# Mutating a nanobody against a Weissella capsid protein

The target is a capsid protein from Weissella, possibly a single domain of it.

Target sequence: MNNDNFLEQLQRSLNNNLELPLQVKRTFLTDEPSIALFPVPGGGVTTEYWDGTKDMDYMWQLMVQVNSAEQAATAMWAIYGYLADDELEVNSSDGSYIFNSMQIQQPTLEGEKNGMIVWSISGTAKLTIENTEE

Starting nanobody, numbered sequentially along the chain: QVQLQESGGGLVQAGGSLRLSCAGSGRTSILDVMAWFRQAPGKEREFVSSINLDDGDIVYRDSVKGRFTIARDNAANAVYLQMNSLKPEDTAVYYCAALSFRYQSEYWGQGTQVTVSS

Structure prediction before any mutation:
């Protein structure tokens, strides 16, 4: 299962296509202003085909933590609007997966943490992985 | 499993320097990010610095930017935190942490004490 490239491409897609108050980073949740993107449990192979090709769910979460409530909300709704577009493409740069679609949940205002306003959004990327025996 | 061990802590006067080391053992190839956190008595643990092992991206807490440098050791599956111009407010137990995206797991060391006297 080779899904590391997807999260990197999602990060790049957001940073390249949106004007955000901070760059999206694949990293720990922290106590500093940040926009963090990370995988979450619950995904995996959903279908395996005769040729070893697999469909899979890649589940992820993104958290916006900034000091300004206006900036936090503006960033989160821009992210949602970008990811909810039915023409969204988050294509692989190395052929490790085929991007099929994104299922995206409505953003959630989590509240205040360490003087920052925190929003979260979760999604599931529907990917296809071709069998490339390693 | 992954095990992390910090070293290099100690007592230093304000303005001085220390270099912390975090050595990883076990399945360290699964790690994607390594980081330093710190915790002063009676306070919540706070982020200090991180390095993404895949793309080299480095983040610093604002209050340490310019004074602390995180770096990867090519030979030892380790990271360092070079701490210069230390201040009494840097006094804390410093923890090494690591994150695996694939396994969605956090790994933590036991911590090393840094004490900066005025």
């Amino acid at each position: 299962m080779n899904n590391d490239n997807f999260l990197e491409q999602l990060q790049r897609s957001l940073n390249n296509n949106l004007e955000l108050p901070l760059q999206v980073k694949r990293t720990f949740l922290t106590d500093e202003p940040s926009i963090a993107l990370f995988p979450v449990p619950g995904g995996g192979v959903t279908t395996e085909y005769w040729d070893g090709t697999k469909d899979m769910d890649y589940m992820w979460q993104l958290m916006v933590q900034v000091n300004s409530a206006e900036q936090a909300a503006t960033a989160m709704w821009a992210i949602y609007g970008y990811l909810a577009d039915d023409e969204l493409e988050v294509n692989s740069s190395d052929g490790s997966y085929i991007f099929n679609s994104m299922q995206i949940q409505q953003p959630t205002l989590e509240g205040e943490k360490n003087g920052m306003i925190v929003w979260s959004i979760s999604g599931t990327a529907k990917l296809t992985i071709e069998n490339t025996e390693e | 499993q992954v095990q992390l061990q910090e070293s290099g802590g100690g007592l230093v006067q304000a303005g001085g320097s220390l270099r912390l080391s975090c050595a990883g053992s076990g399945r360290t190839s699964i790690l994607d990010v390594m980081a330093w956190f710190r915790q002063a008595p009676g306070k919540e643990r706070e982020f200090v610095s991180s390095i993404n092992l895949d793309d080299g991206d480095i983040v610093y807490r604002d209050s340490v930017k310019g004074r602390f440098t995180i770096a990867r050791d090519n030979a030892a599956n380790a990271v360092y935190l070079q701490m210069n111009s230390l201040k009494p407010e840097d006094t804390a137990v410093y923890y090494c942490a690591a994150l695996s995206f694939r396994y969605q797991s956090e790994y933590w060391g036991q911590g090393t004490q840094v004490t900066v006297s005025s």

Every structure and outcome here is a computational prediction, not a measurement.

## The binder's CDR3 and CDR2 loops

The first trial makes Glu106→Gln in the binder's CDR3, where the glutamate only grazes target Phe28. The variant's predicted affinity is greatly increased relative to the starting design, and it becomes the incumbent, the design on which further mutations are made.

Gln106 hydrogen bonds to the backbone of target Pro39. An amide can donate a hydrogen bond to a backbone carbonyl, as a charged carboxylate cannot, which plausibly explains the gain. Other contacts shift too: binder Leu99 reaches target Phe38 and binder Asp62 gains a backbone hydrogen bond to target Asp31, while CDR2 loses contacts with target Lys25 and Arg26.

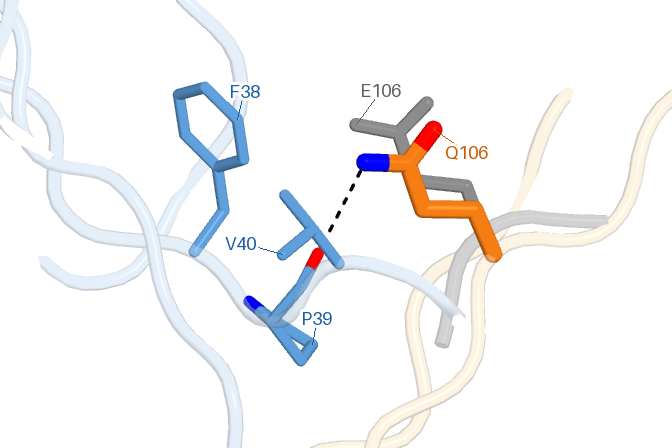
Glu106→Gln with the old binder laid onto the new pose, showing the old side chain in gray, the new one in orange and target Phe38, Pro39 and Val40 in blue. Only one of the repeated predictions is pictured each time, with dashes for its possible hydrogen bonds; the text follows the consensus of the predictions, so the two can differ.

Asn52→Asp/Asp57→Glu alters the binder's CDR2, where Asn52 now has no stable contact and Asp57 just brushes target Lys25. The verdict on the pair is improved predicted binding, and both mutations join the incumbent. Glu57 forms a salt bridge with target Lys25, while Asp52 finds no lasting partner. Glutamate's longer reach may help, but neither mutation is tested alone.

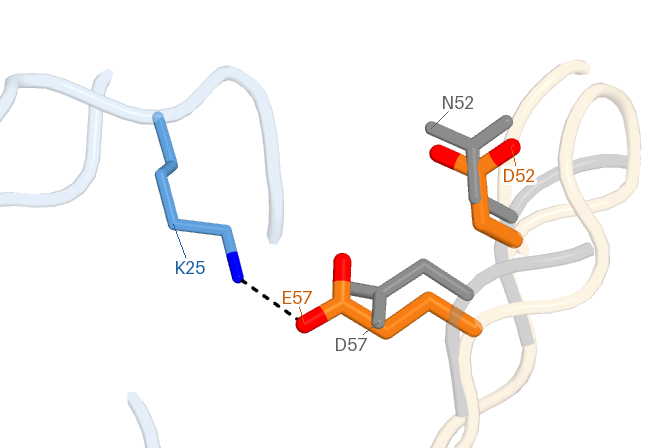
Asn52→Asp/Asp57→Glu, shown with target Lys25.

## Around target Phe28, Pro39 and Lys25

Ala35→Ile enlarges a binder CDR1 residue that rests against target Phe28. The short version: likely much worse binding, so the incumbent stays. Ile35 still meets the ring, but binder Val33 and Ala97 lose it, and new contacts from binder Gln104 and Gln106 do not compensate. The branched side chain probably takes up room that the ring needs.

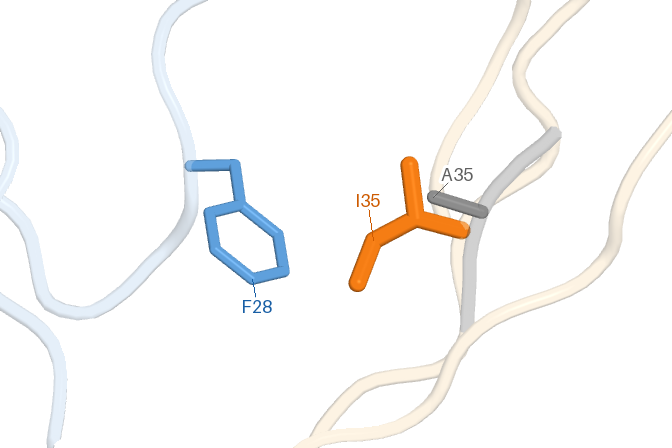
Ala35→Ile beside target Phe28.

Phe101→Gly removes a binder CDR3 ring that lies against target Leu7, Arg26 and Pro39. Once glycine is in place, the binder is predicted to hold the target more loosely, and Phe101 is kept. The position's backbone hydrogen bond to target Tyr58 survives, and binder Asp32 gains a salt bridge with target Arg26. The ring's lost packing is the likely cost.

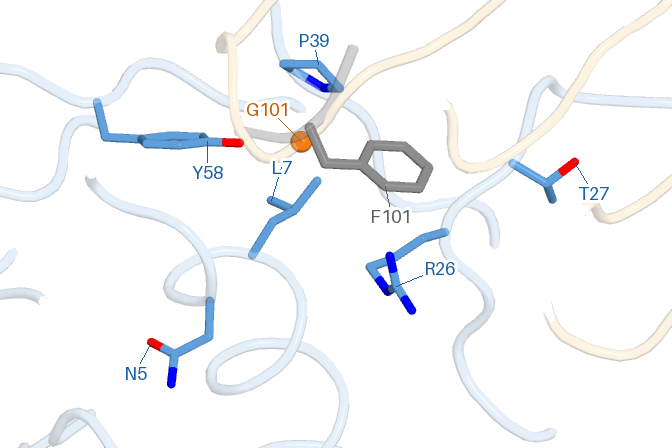
Phe101→Gly among target Leu7, Arg26, Pro39 and Tyr58.

Glu57→Arg/Phe101→Gly removes the same ring and reverses the charge of the binder residue paired with target Lys25. This variant's computed affinity is sharply decreased relative to the incumbent. Arg57 makes no stable contact, and Gly101 retains only its backbone hydrogen bond. The loss exceeds that of Phe101→Gly alone, suggesting that a positive charge is unwelcome near the lysine.

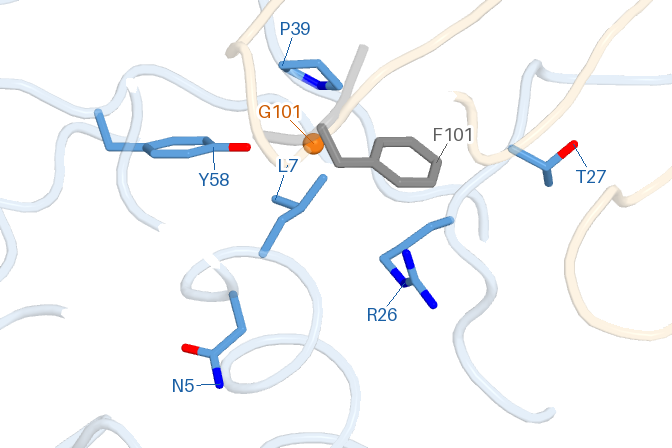
The Phe101→Gly half of the pair, with target Leu7, Arg26, Pro39 and Tyr58.

Gln106→Ile replaces the binder amide that bonds to the backbone of target Pro39. The verdict is reduced predicted binding, so Gln106 remains. Ile106 only skims target Phe28 and Pro39, and its side chain cannot form hydrogen bonds. This suggests that glutamine does more than remove the original negative charge.

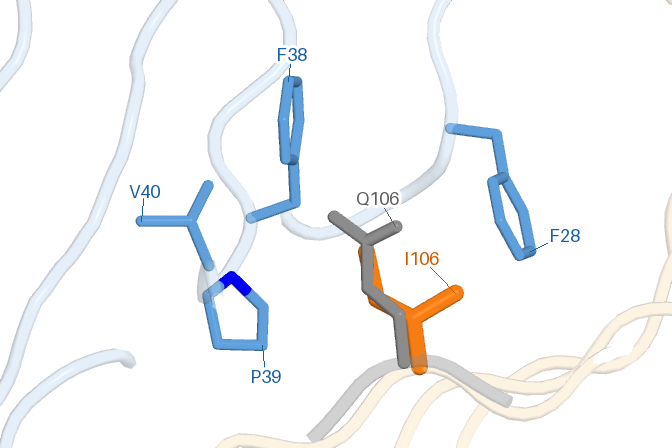
Gln106→Ile near target Phe28, Phe38, Pro39 and Val40.

Glu57→Ser/Ser105→Lys changes the binder's partner for target Lys25, along with a CDR3 serine in faint contact with target Pro39. In short, binding is likely about the same, and the incumbent stands. Ser57 loses the salt bridge, while Lys105 touches the target as lightly as serine did. The bridge may be worth little, unless the two mutations offset each other.

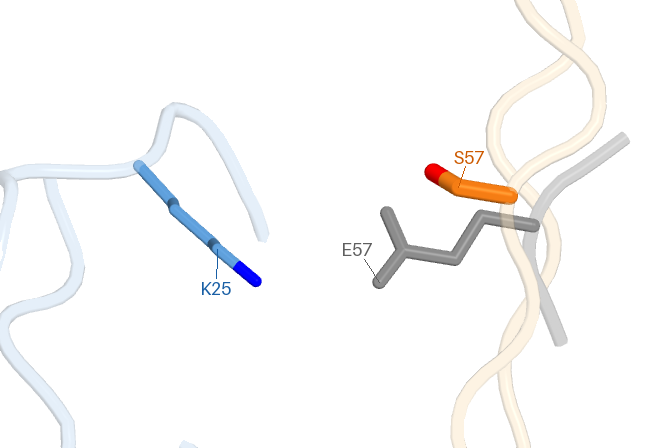
Glu57→Ser, shown with target Lys25.

Ala97→Met lengthens a binder CDR3 residue that sits against target Phe28. With methionine installed, the binder is expected to bind far more loosely, and the mutation is dropped. Met97 contacts the ring, but binder Val33 and Ala35 no longer do, and binder Leu99 loses target Thr27. As at position 35, extra bulk appears to push the ring away from its other partners.

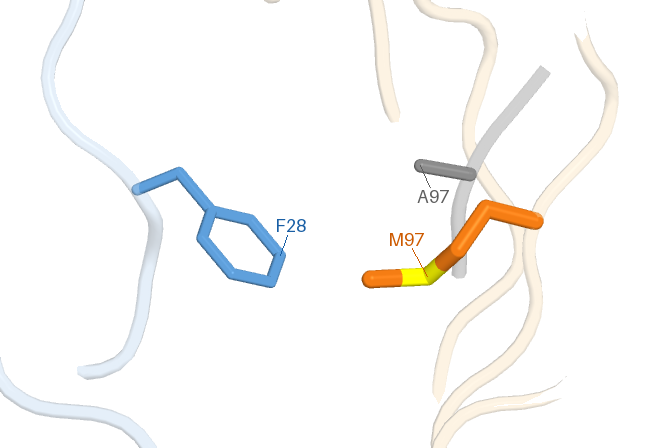
Ala97→Met beside target Phe28.

Phe101→Ile/Ser105→Thr puts branched side chains at two binder positions, one packed against target Leu7, Arg26 and Pro39, the other only brushing that proline. The variant's modelled affinity falls far below the incumbent's. Yet Ile101 keeps the same partners, and Thr105 adds just a glancing contact with target Pro41. The contacts do not explain the loss, and it cannot be assigned to either mutation.

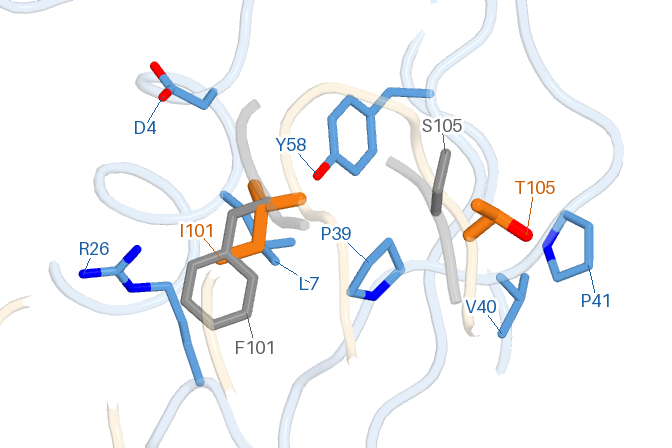
Phe101→Ile/Ser105→Thr with target Leu7, Arg26, Pro39, Pro41 and Tyr58.

Ala97→Glu/Phe101→Met changes the binder alanine next to target Phe28 and the ring lying on target Leu7, Arg26 and Pro39. The computed verdict is greatly reduced binding, and neither mutation is kept. Both new residues retain their predecessors' contacts. A larger, charged side chain in the nonpolar pocket around target Phe28 is a plausible penalty, though losing the aromatic ring at binder position 101 may also matter.

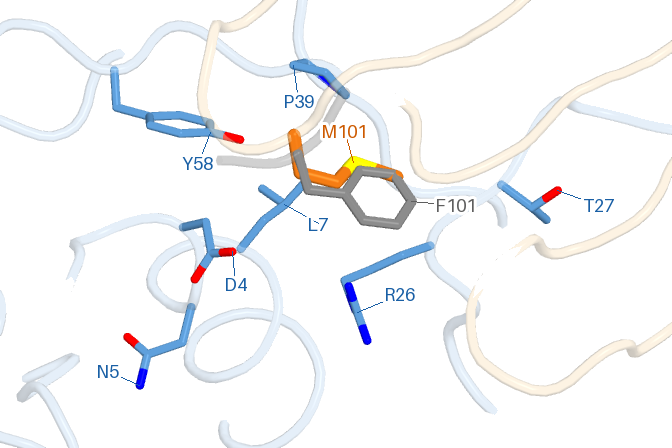
The Phe101→Met half of the pair, among target Leu7, Arg26, Pro39 and Tyr58.

## Polar positions in the binder's loops

Gln104→Thr shortens a binder CDR3 residue that hydrogen bonds to the backbone of target Asp57 and leans on target Tyr58. The short version: likely worse binding, so Gln104 stays. Thr104 keeps the tyrosine contact but bonds to the backbone of target Val40 instead. Glutamine's length may allow a better placed hydrogen bond.

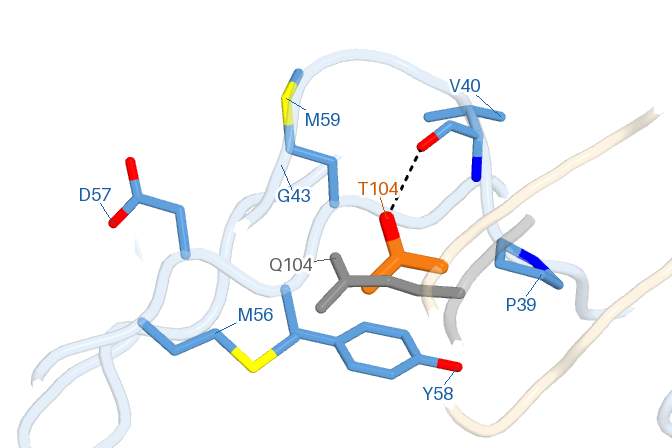
Gln104→Thr with target Val40, Asp57 and Tyr58.

Ser105→Leu puts a large nonpolar side chain where the binder's serine scarcely reaches target Pro39. Once this change is made, the binder is predicted to bind more loosely, and the incumbent holds. Leu105 makes the same marginal contact, so it probably adds hydrophobic surface with little to bury it against.

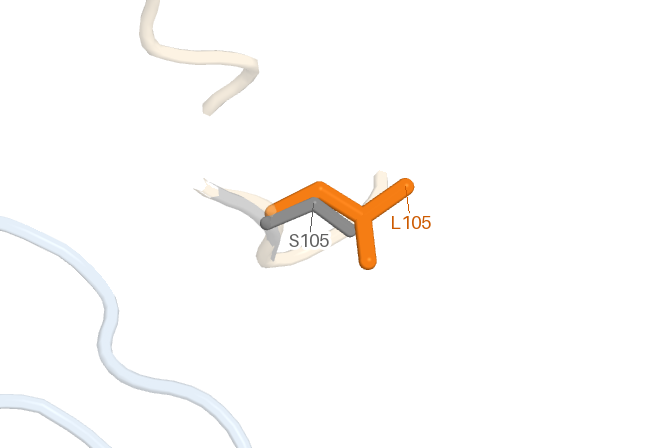
Ser105→Leu, with no target residue near enough to draw.

Ser29→Gly/Glu57→Asp alters a binder CDR1 serine with no stable target contact and shortens the acid paired with target Lys25. The variant's predicted affinity roughly matches that of the incumbent, which is retained. Gly29 gains no partner, and binder Asp57 still makes the salt bridge. Either acid can apparently reach the lysine, which weakens the idea that length alone drove the earlier CDR2 gain.

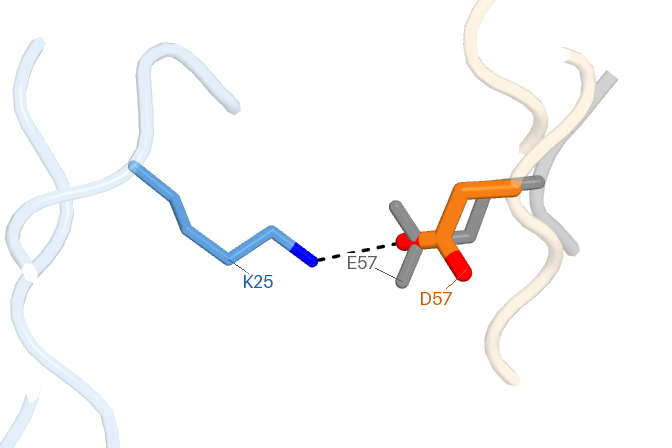
Glu57→Asp, shown with target Lys25.

Ser105→Asn tries an amide at the binder position that grazes target Pro39. The verdict is essentially unchanged predicted binding, and the mutation is not carried forward. Asn105 lightly touches target Pro39 and Pro41, and binder Arg102 gains a hydrogen bond to target Asn3. An extra hydrogen bond need not pay, perhaps because it replaces one to water.

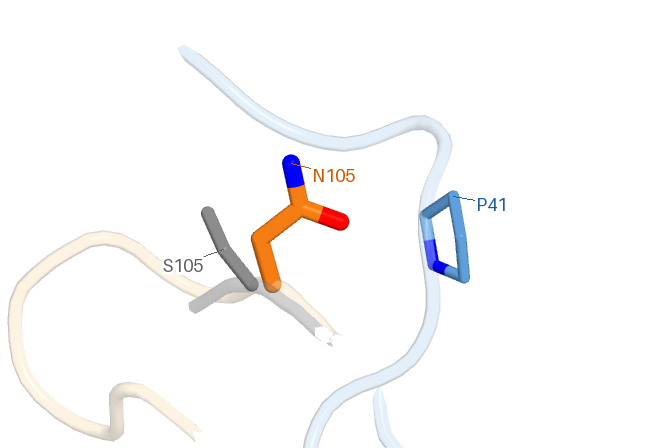
Ser105→Asn near target Pro41.

## CDR1 and CDR3 facing target Phe28 and Pro39

Val33→Ala/Ala98→Thr trims a binder CDR1 valine that presses on target Phe28 and enlarges a CDR3 alanine that hardly meets it. In brief, binding is likely much worse, and the pair is discarded. Both new residues make only faint contact with the ring. Lost valine packing is a reasonable explanation, but the threonine could also disturb the base of CDR3.

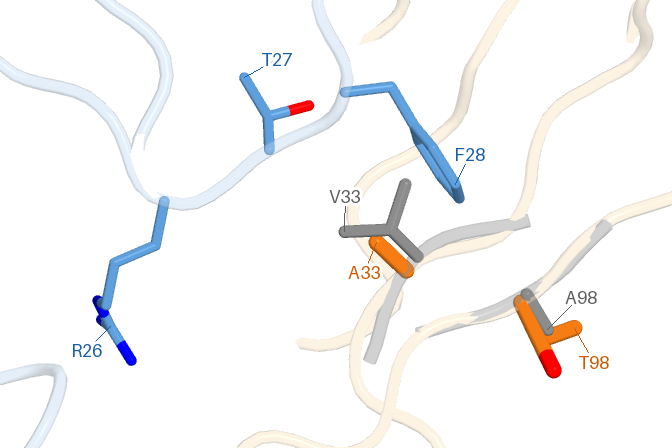
Val33→Ala/Ala98→Thr with target Arg26, Thr27 and Phe28.

Ser105→Gly removes the binder side chain that skims target Pro39. With glycine in place, the binder is predicted to bind more tightly, and this variant becomes the incumbent. Gly105 has the same faint contact, so the contacts offer no explanation. Glycine permits backbone angles that other residues resist, and it may let the loop settle more comfortably between binder Gln104 and Gln106.

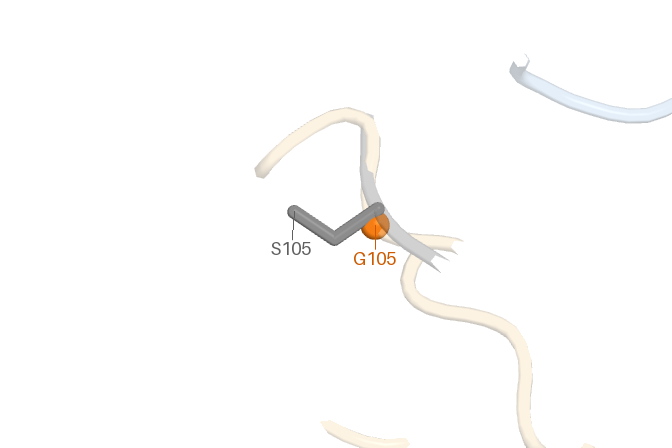
Ser105→Gly, with no target residue near enough to draw.

Leu99→Ala cuts back a binder CDR3 residue that spans target Thr27, Phe28, Phe38 and Pro39. The variant's computed affinity is greatly decreased relative to the incumbent, so leucine stays. Ala99 reaches only target Phe28, and binder Asp62 loses its backbone hydrogen bond to target Asp31. Leucine probably fills the space between two stretches of the target, where alanine leaves a gap.

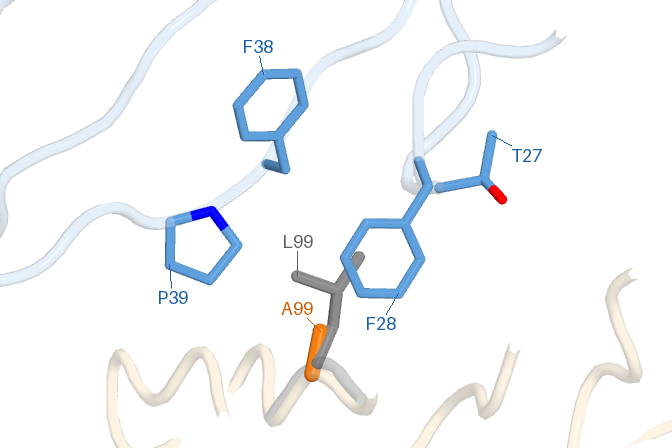
Leu99→Ala among target Thr27, Phe28, Phe38 and Pro39.

Leu99→Met offers that same target patch an unbranched side chain of similar size. The verdict is reduced predicted binding, a milder loss than with alanine, and the incumbent is unchanged. Met99 keeps target Thr27, Phe28 and Phe38 but misses Pro39. Nonpolar bulk seems to do part of the job, with leucine's forked shape completing the fit.

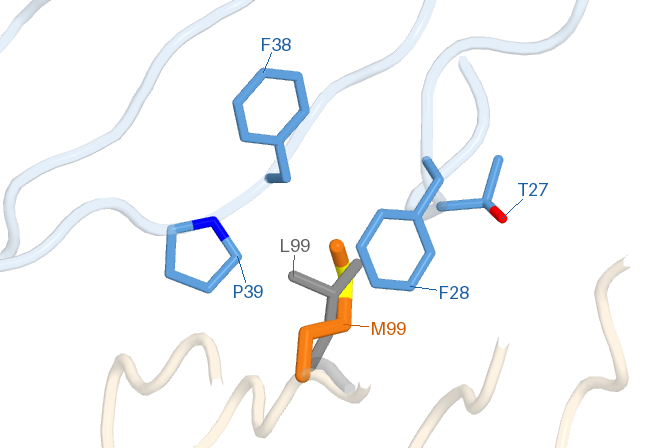
Leu99→Met among target Thr27, Phe28, Phe38 and Pro39.

## The whole interface

The best design carries Asn52→Asp/Asp57→Glu/Ser105→Gly/Glu106→Gln. It is predicted to bind far better than the starting nanobody, and its interface is modelled with confidence.

Final sequence: QVQLQESGGGLVQAGGSLRLSCAGSGRTSILDVMAWFRQAPGKEREFVSSIDLDDGEIVYRDSVKGRFTIARDNAANAVYLQMNSLKPEDTAVYYCAALSFRYQGQYWGQGTQVTVSS

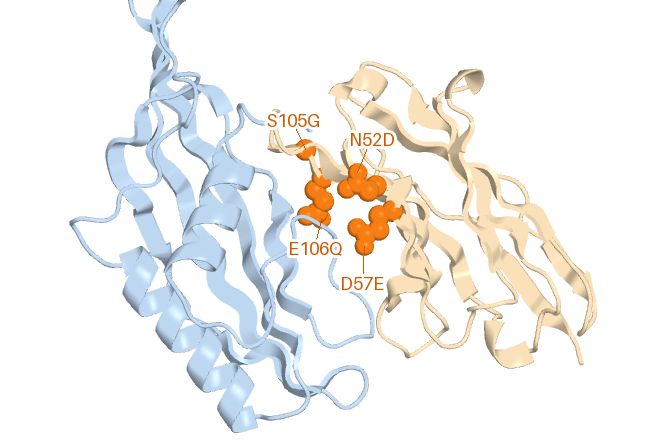
The final complex, with the target in pale blue, the binder in pale orange and the side chains that differ from the start as orange spheres.

The predictions favor a snug, nonpolar pocket for target Phe28, lined by binder Val33, Ala35, Phe37, Ala97 and Leu99, with both alanines left small. They prefer leucine at binder position 99, extending the packing to target Phe38 and Pro39, and phenylalanine at 101, against target Leu7, Arg26 and Pro39.

Around this core, they favor glutamines at binder positions 104 and 106 that hydrogen bond to the target's backbone, with glycine between them. Either acid suits binder position 57 opposite target Lys25, although that salt bridge appears dispensable.

On the binder, the predictions argue against added bulk at 35 or 97, stripping the side chain at 99 or 101, threonine at 104, leucine at 105, and glutamate or isoleucine at 106. Arginine at 57, a charge at 97 and a smaller residue at 33 also look unfavorable, though that evidence comes only from paired mutations.